Q: The target is a DUF930 domain-containing protein from Yersinia.

Target sequence: MRLPVKHNIWLLLLFVNQLIASEPPPLTAGIQTRIDVAISQLYRAEERQIAIRWDNAKKVSEFICRPAALAEIQSKDFLKADRVFLGDNNQDSLSLTGQYHLTGSGEVRADNIWHDFTFQCDIDPVKGIVTYFNIILLP

Starting minibinder: MKLEDIDFDEDDERYIDPLREAEKLSERNPAIRELLEIVIDSMNKGSNETIIRDLVKQLSQEIKQ

Modelled complex:
């Protein structure tokens, strides 16, 4: 007795789709090492546990891109910038492509006024340092 | 530590209203009290700015419930 061919194909397609959808690509060793060091330097165990559970886009945003962002914004957009955040609690606020290219939304304070922006952050995959950072201000 | 002991500079002004509302609700809402204590302790110990901002957003969501 033969099993239906379309039944077996359907089960295989579901299995493959679940595997692809459920696993983000790993970070490079250089990027992961910088993130691991940065997390280890957080003052409190609770903070380290929070950061460890972040997805890779948020880890790259906070520990790779954000440390470079303020100086780049100061030089290009707002001399008086003094506070910057990249992304937020929403999963759609950040997108990591190819392990080295982060885009998303953010906000910067200059002269006590907050400005919303979209941004691009490119990263050297070997060294884990920012090679390009730019914002586009939102109205 | 008490909410009024936190040194809010101009870049922390956005946190004032949510923290004050949470303080009012904390006497009768254990979930808000517990989260407020975490936020205040994190600010007092100089915790990561993004974690603090995310915690305040979480507290604001709890207040709305």
């Amino acid at each position: 007795m033969r099993l239906p061919v379309k039944h077996n194909i359907w089960l295989l397609l579901l299995f493959v789709n679940q595997l692809i959808a459920s696993e983000p690509p790993p970070l490079t060793a250089g990027i992961q090492t910088r993130i691991d060091v940065a997390i280890s330097q957080l003052y409190r165990a609770e903070e380290r546990q929070i950061a460890i559970r972040w997805d890779n886009a948020k880890k790259v945003s906070e520990f790779i891109c954000r440390p470079a962002a303020l100086a780049e914004i100061q030089s290009k957009d707002f001399l008086k910038a003094d506070r910057v955040f990249l992304g937020d609690n929403n999963q759609d606020s950040l997108s990591l492509t190819g392990q080295y290219h982060l885009t998303g939304s953010g906000e910067v304070r200059a002269d006590n006024i907050w400005h919303d922006f979209t941004f691009q952050c490119d990263i050297d995959p070997v060294k884990g340092i920012v090679t390009y950072f730019n914002i586009i201000l939102l109205p | 530590m008490k909410l009024e002991d936190i040194d809010f500079d101009e870049d922390d002004e956005r946190y004032i209203d949510p923290l004050r509302e949470a303080e009012k609700l904390s006497e009768r809402n254990p979930a808000i009290r517990e989260l407020l204590e975490i936020v205040i302790d994190s600010m007092n110990k100089g915790s990561n700015e993004t974690i603090i901002r995310d915690l305040v957003k979480q507290l604001s969501q709890e207040i709305k419930q």

A: None of these binders has been made or tested; their structures and binding outcomes are predictions.

Q: The starting design is the baseline. Its Asp11 grazes target Arg83 and Arg109, while its Arg53 meets target Phe85, Gly87 and Glu107. Would a mutant with Asp11 to Ile and Arg53 to Lys be preferred?

A: No; neither is predicted to bind better. Lys53 keeps the Phe85 contact and the Glu107 salt bridge, apparently standing in for arginine. The baseline stays.

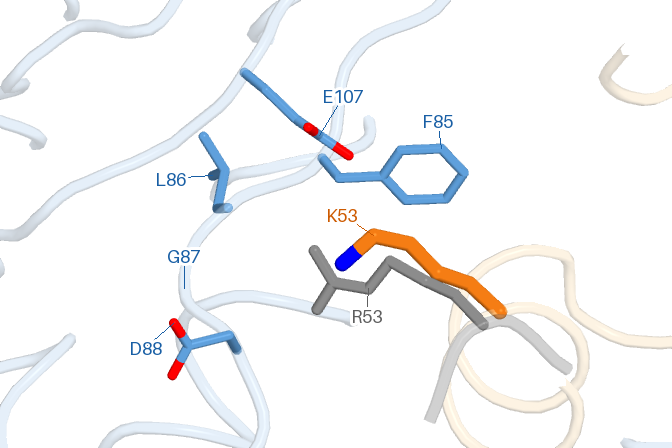
Arg53 to Lys, with the old side chain gray, the new one orange, and target residues including Phe85 and Glu107 blue. These views use one predicted model apiece and draw its polar contacts as dashes; the text follows the consensus of the predictions, so the two can differ.

Q: Binder Glu10 has no lasting partner, and Asp11 only skims the target. Do Glu10 to Leu and Asp11 to Glu disrupt association?

A: No, predicted association is essentially unaffected. Neither new loop residue settles against the target, which may explain the tolerance.

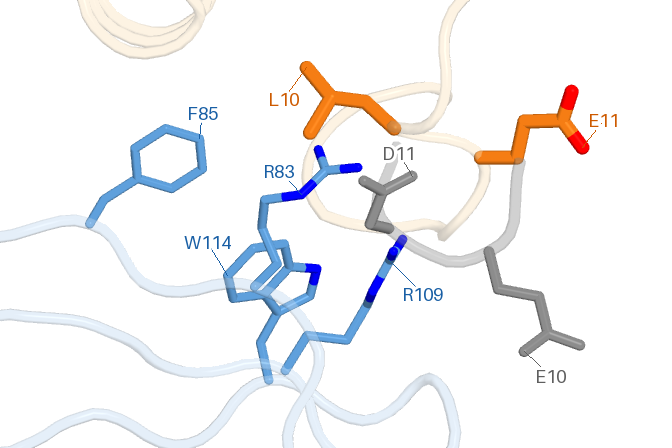
Glu10 to Leu and Asp11 to Glu, with the old binder overlaid on the new pose, near target Arg83, Arg109 and Trp114.

Q: Binder Arg14 pairs with target Glu107 and rests on Trp114, while binder Gly46 makes no steady contact. Would Arg14 to Phe and Gly46 to Trp compromise the hold?

A: Yes, probably severely. No reliable bound arrangement emerges, so contacts cannot explain the loss or assign it to either substitution.

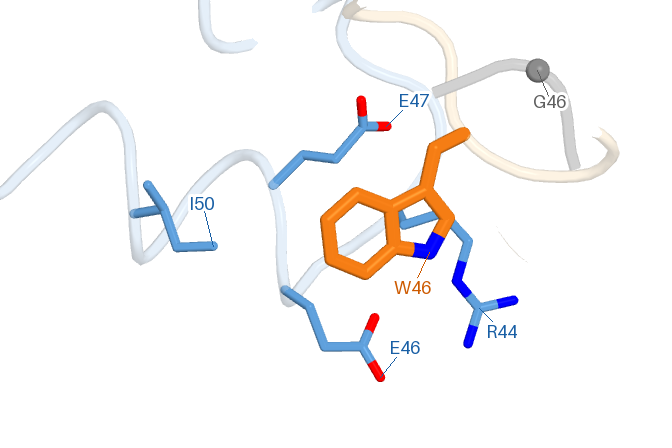
Gly46 to Trp, with target Arg44, Glu46, Glu47 and Ile50.

Q: Would Asp11 to Ala, at the interface's edge, with Arg53 to Asp, replacing a partner of target Glu107, be preferred?

A: No, the baseline is predicted to bind better. Asp53 loses contact, and binder Asp54 parts from target Lys58 and Asn89. Ala11 still grazes the target, so an acid near Glu107 is the likelier problem.

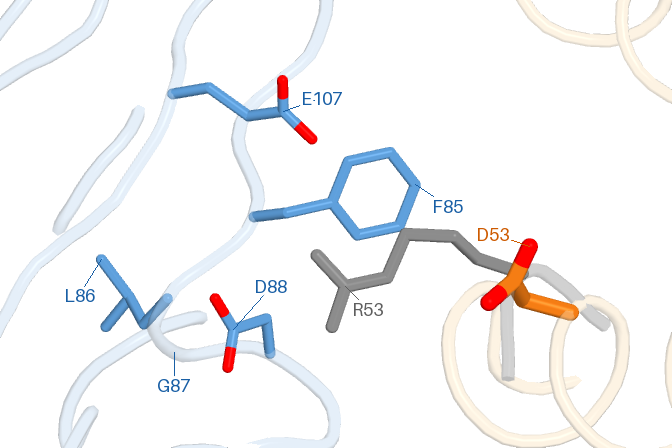
Arg53 to Asp, with target Phe85, Asp88 and Glu107.

Q: In helix 3, binder Glu49 forms salt bridges with target Arg66 and Arg83 and lies against Phe85. Does Glu49 to Thr, with Arg14 to Lys beside target Glu107, disrupt association?

A: Yes, modelled association is badly disrupted. Lys14 preserves arginine's contacts, whereas Thr49 trades the salt bridges for a hydrogen bond to Arg66. That suggests the target's arginines need a negative partner.

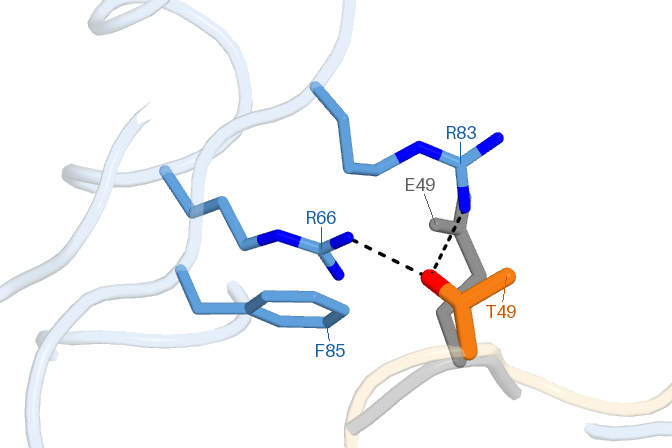
Glu49 to Thr, with target Arg66, Arg83 and Phe85.

Q: Binder Asn48, just before helix 3, touches target Leu42 and hydrogen-bonds to Glu62. Would Asn48 to Ser, with Arg14 to Gln at the Glu107 contact, compromise the hold?

A: Yes, it likely would. Ser48 keeps the hydrogen bond but leaves Leu42, and neutral Gln14 loses target Glu107 and Trp114. Either loss could be responsible.

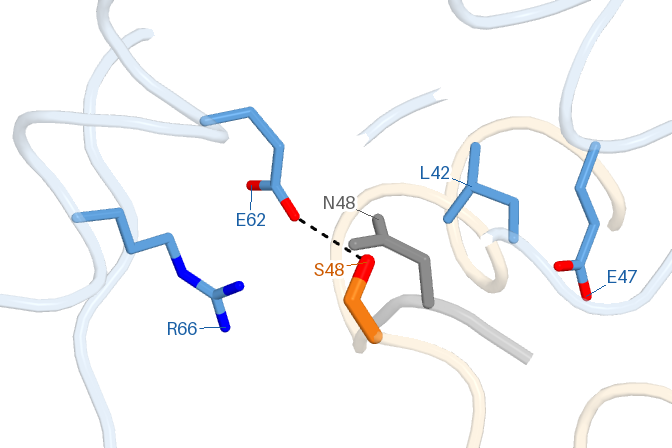
Asn48 to Ser, with target Leu42 and Glu62.

Q: Binder Asp9 has no stable contact, and Lys45, in helix 2, leans on target Arg44. Would Asp9 to Arg with Lys45 to Arg be preferred?

A: Yes, this mutant is predicted to bind better and becomes the baseline. In a shifted pose, Arg9 reaches target Glu107, Asp116 and Trp114. Arg45 adds contact with target Tyr43 and a salt bridge to Glu47, and binder Ile38 and Ser42 join in nearby. Arginine's broad, charged tip plausibly suits both acidic, aromatic patches, though neither substitution is isolated.

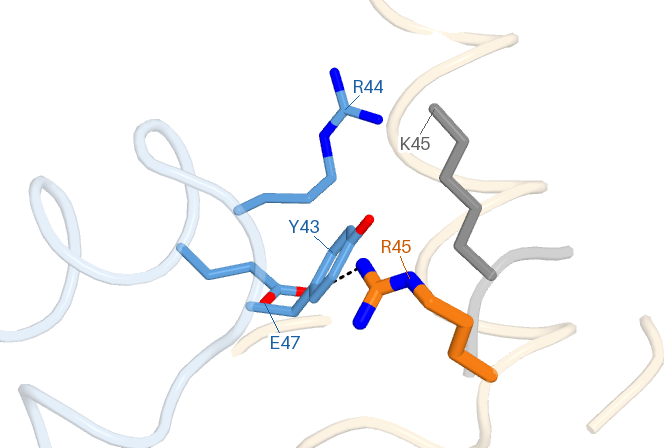
Lys45 to Arg, with target Tyr43, Arg44 and Glu47.

Q: Binder Arg9 and Arg53 now both pair with target Glu107. Do Arg9 to Pro and Arg53 to Lys disrupt association?

A: No, computed association is about the same. Pro9 has no steady partner and Lys53 merely brushes target Phe85. Arg9's contacts thus seem dispensable, hinting that Arg45 matters more in the earlier gain.

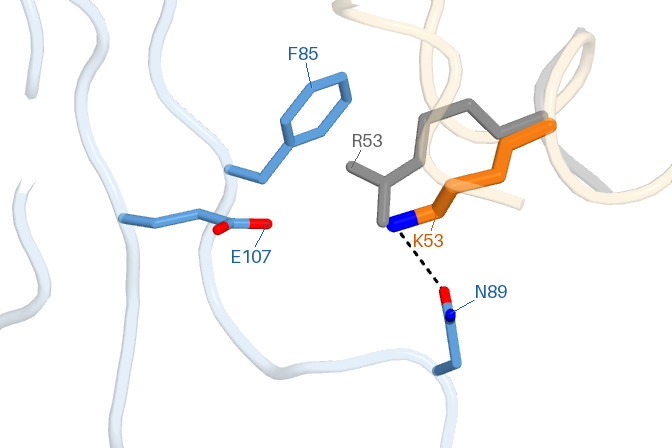
Arg53 to Lys, with target Phe85, Asn89 and Glu107.

Q: In helix 3, binder Thr50 touches target Trp54 and hydrogen-bonds to Glu62, while binder Gln58 grazes target Ile50. Would Thr50 to Gln and Gln58 to Leu compromise the hold?

A: Unlikely; the predicted hold stays about the same. Gln50 lies against target Trp54, Lys58 and Glu62 without the hydrogen bond, which therefore looks optional. Leu58 remains peripheral.

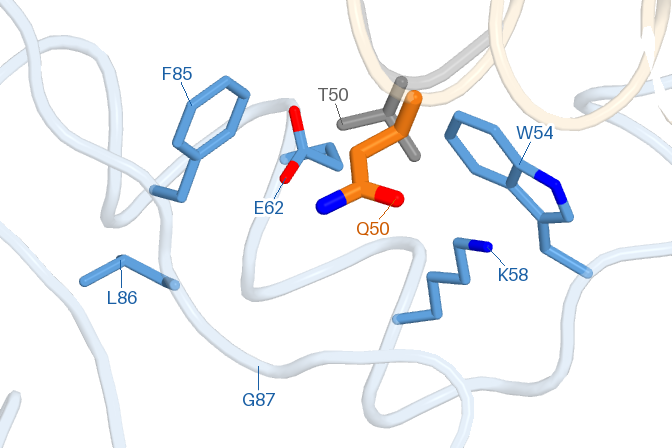
Thr50 to Gln, with the old binder overlaid on the new pose, near target Trp54, Lys58 and Glu62.

Q: Binder Asp7 skims target Trp114, and binder Asn48 still bonds to target Glu62. Would Asp7 to Leu with Asn48 to Glu be preferred?

A: No, the baseline is expected to bind far better. The mutant has no dependable pose to inspect. Repulsion between Glu48 and Glu62 is plausible, but Leu7 could also contribute.

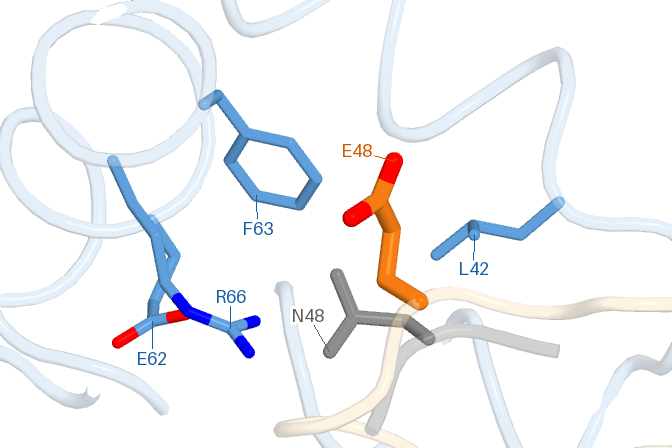
Asn48 to Glu, with target Leu42, Glu62, Phe63 and Arg66.

Q: Binder Met43, in helix 2, has no regular target partner, while Thr50 sits against target Trp54 and Glu62. Do Met43 to Ile and Thr50 to Glu disrupt association?

A: No, predicted association hardly changes. Glu50 approaches the like-charged Glu62 but gains a salt bridge to target Lys58, perhaps balancing the cost. Ile43 stays out of contact.

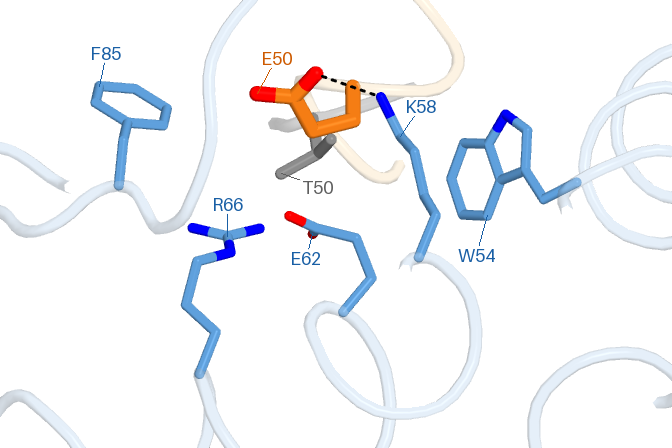
Thr50 to Glu, with target Trp54, Lys58 and Glu62.

Q: Would Thr50 to Ala and Arg53 to Lys, changing partners of target Glu62 and Glu107 respectively, compromise the hold?

A: Unlikely; the modelled hold is similar. Ala50 still touches target Trp54 and Glu62, while Lys53 disengages. A small side chain seems sufficient at binder position 50.

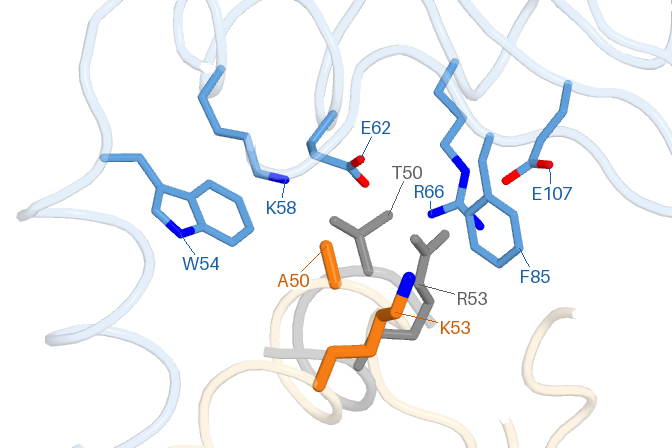
Thr50 to Ala and Arg53 to Lys, with target Trp54, Glu62, Phe85 and Glu107.

Q: Binder Leu55, in helix 3, rests against target Ile50, while binder Glu10 remains free. Would Glu10 to Gln with Leu55 to Val be preferred?

A: No, the baseline is predicted to bind much better. Neither new residue holds the target. The shorter valine apparently cannot reach Ile50, sacrificing a hydrophobic contact.

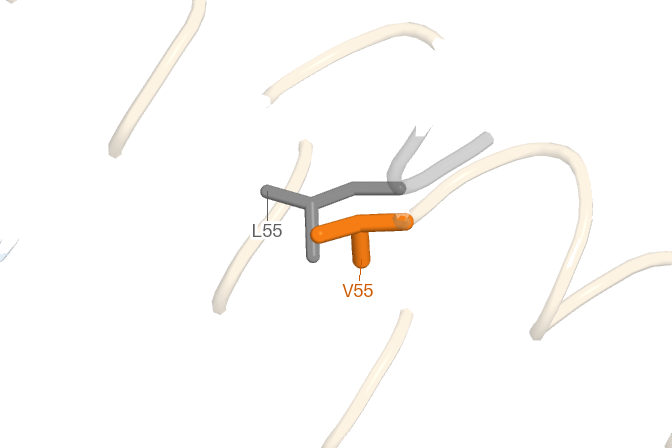
Leu55 to Val, with the old binder overlaid on the new pose and no target residue close enough to draw.

Q: Binder Asp5 lightly touches target Arg83. Does Asp5 to Asn, together with Leu55 to Val, disrupt association?

A: Yes, computed association is severely disrupted. Val55 again loses contact, the pose shifts, and binder Ile38 and Arg45 give up contacts around target Glu46 and Glu47. As the substitution shared by both mutants, Val55 is the leading suspect, though it never appears alone.

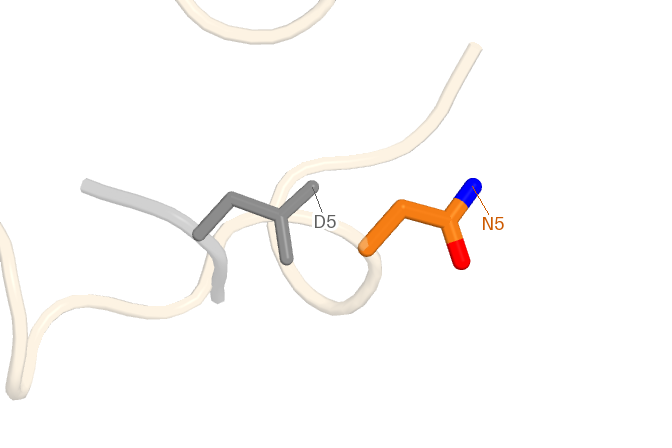
Asp5 to Asn, with the old binder overlaid on the new pose and no target residue within drawing range.

Q: Would Thr50 to Ala, beside target Trp54 and Glu62, and Gln58 to Glu, at the fringe of target Ile50, compromise the hold?

A: Unlikely; the hold is expected to stay level. Ala50 keeps its packing. Glu58 forms a salt bridge with the target's own Arg53, perhaps too peripheral to help.

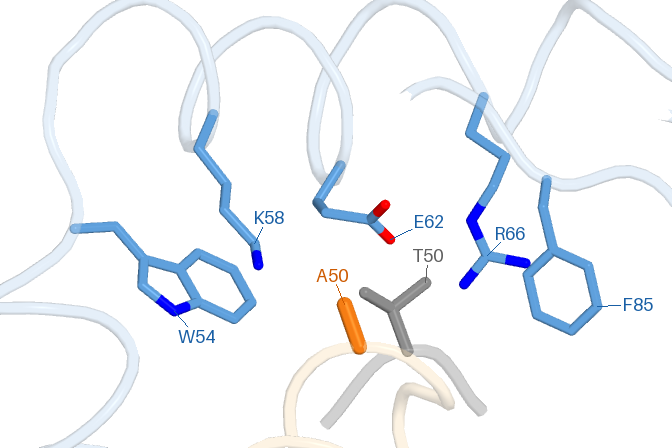
Thr50 to Ala, with target Trp54, Lys58 and Glu62.

Q: Binder Asp5 brushes target Arg83, and binder Arg53 engages target Phe85 and Glu107. Would Asp5 to Ala with Arg53 to Gly be preferred?

A: No; neither design is predicted to bind better. Both positions lose contact and the pose shifts, suggesting that this baseline can spare both side chains.

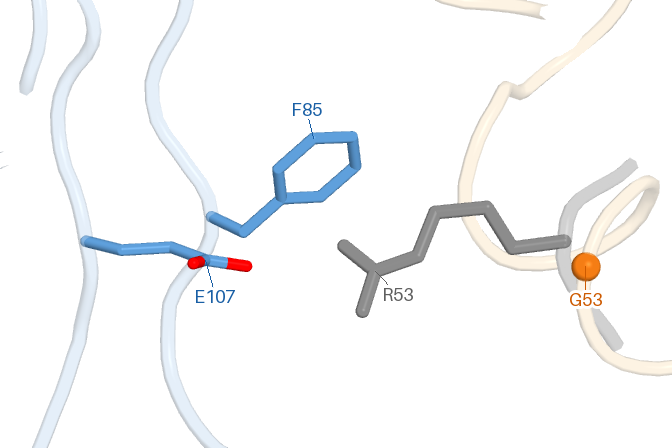
Arg53 to Gly, with target Phe85 and Glu107.

Q: Binder Arg9 contacts target Glu107, Trp114 and Asp116, while binder Glu10 lacks a partner. Do Arg9 to Phe and Glu10 to Arg disrupt association?

A: No, association is predicted to improve, and this mutant becomes the baseline. Phe9 only grazes target Arg109, but Arg10 forms a salt bridge with target Asp82 and a hydrogen bond to Asn112. Binder Asp7 and Phe8 also engage target Arg83. The loop's new contacts seem to outweigh those it gives up, though the credit belongs to the pair.

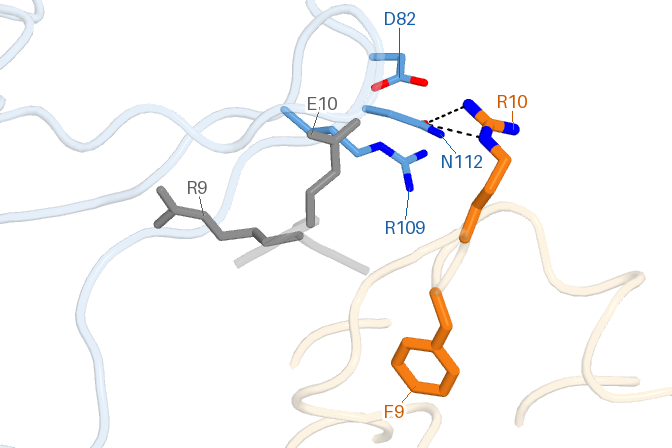
Arg9 to Phe and Glu10 to Arg, with the old binder overlaid on the new pose, near target Asp82, Arg109 and Asn112.

Q: Would Asn48 to Tyr, at the hydrogen bond to target Glu62, and Arg53 to Leu, beside target Phe85 and Glu107, compromise the hold?

A: Yes, the predicted hold is far weaker. Tyr48 touches target Leu42, Glu62 and Phe63 but loses the hydrogen bond, Leu53 keeps only Phe85, and binder Asp7 loses its bridge to target Arg83. Since position 53 tolerates even glycine in the previous baseline, the bulky tyrosine is the likelier cause.

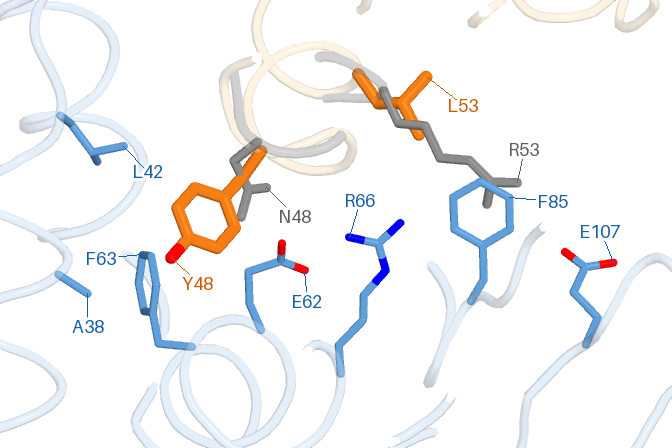
Asn48 to Tyr and Arg53 to Leu, with target Leu42, Glu62, Phe63, Phe85 and Glu107.

Q: Which design is best overall?

A: The one carrying Asp9 to Phe, Glu10 to Arg and Lys45 to Arg. It has a confidently modelled interface and is predicted to bind far better than the start.

Final sequence: MKLEDIDFFRDDERYIDPLREAEKLSERNPAIRELLEIVIDSMNRGSNETIIRDLVKQLSQEIKQ

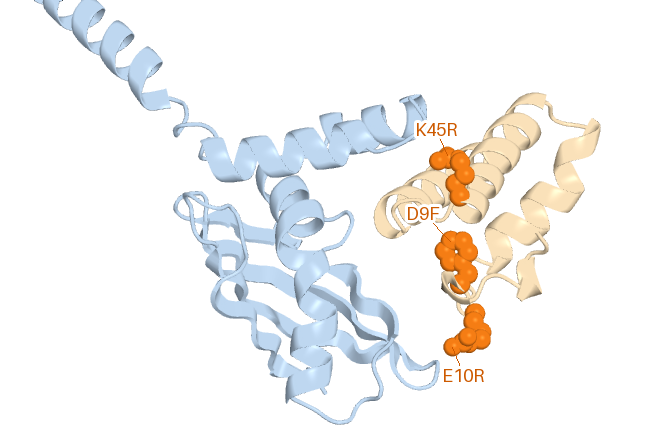
The whole final complex, with the target pale blue, the binder pale orange, and side chains that differ from the start as orange spheres.

Q: What does this target want from a binder?

A: Because the substitutions come in pairs, individual roles are inferences. Around helix 3, the predictions favor a compact, neutral amide at binder position 48 for target Glu62, an acid at 49 for target Arg66 and Arg83, and a hydrophobic side chain with leucine's reach at 55 for target Ile50. Elsewhere they favor arginine at 45 for target Tyr43 and Glu47, a positive residue at 14 for target Glu107, and binder Phe9 with Arg10 near target Asp82, Arg109 and Asn112.

Binder positions 50 and 58 accept varied side chains, as does 53, although an acid there looks unfavorable. The predictions argue against shortening Leu55, neutralizing Glu49, putting an acid or a bulky ring at 48, and combining an uncharged residue at 14 with tryptophan in place of Gly46.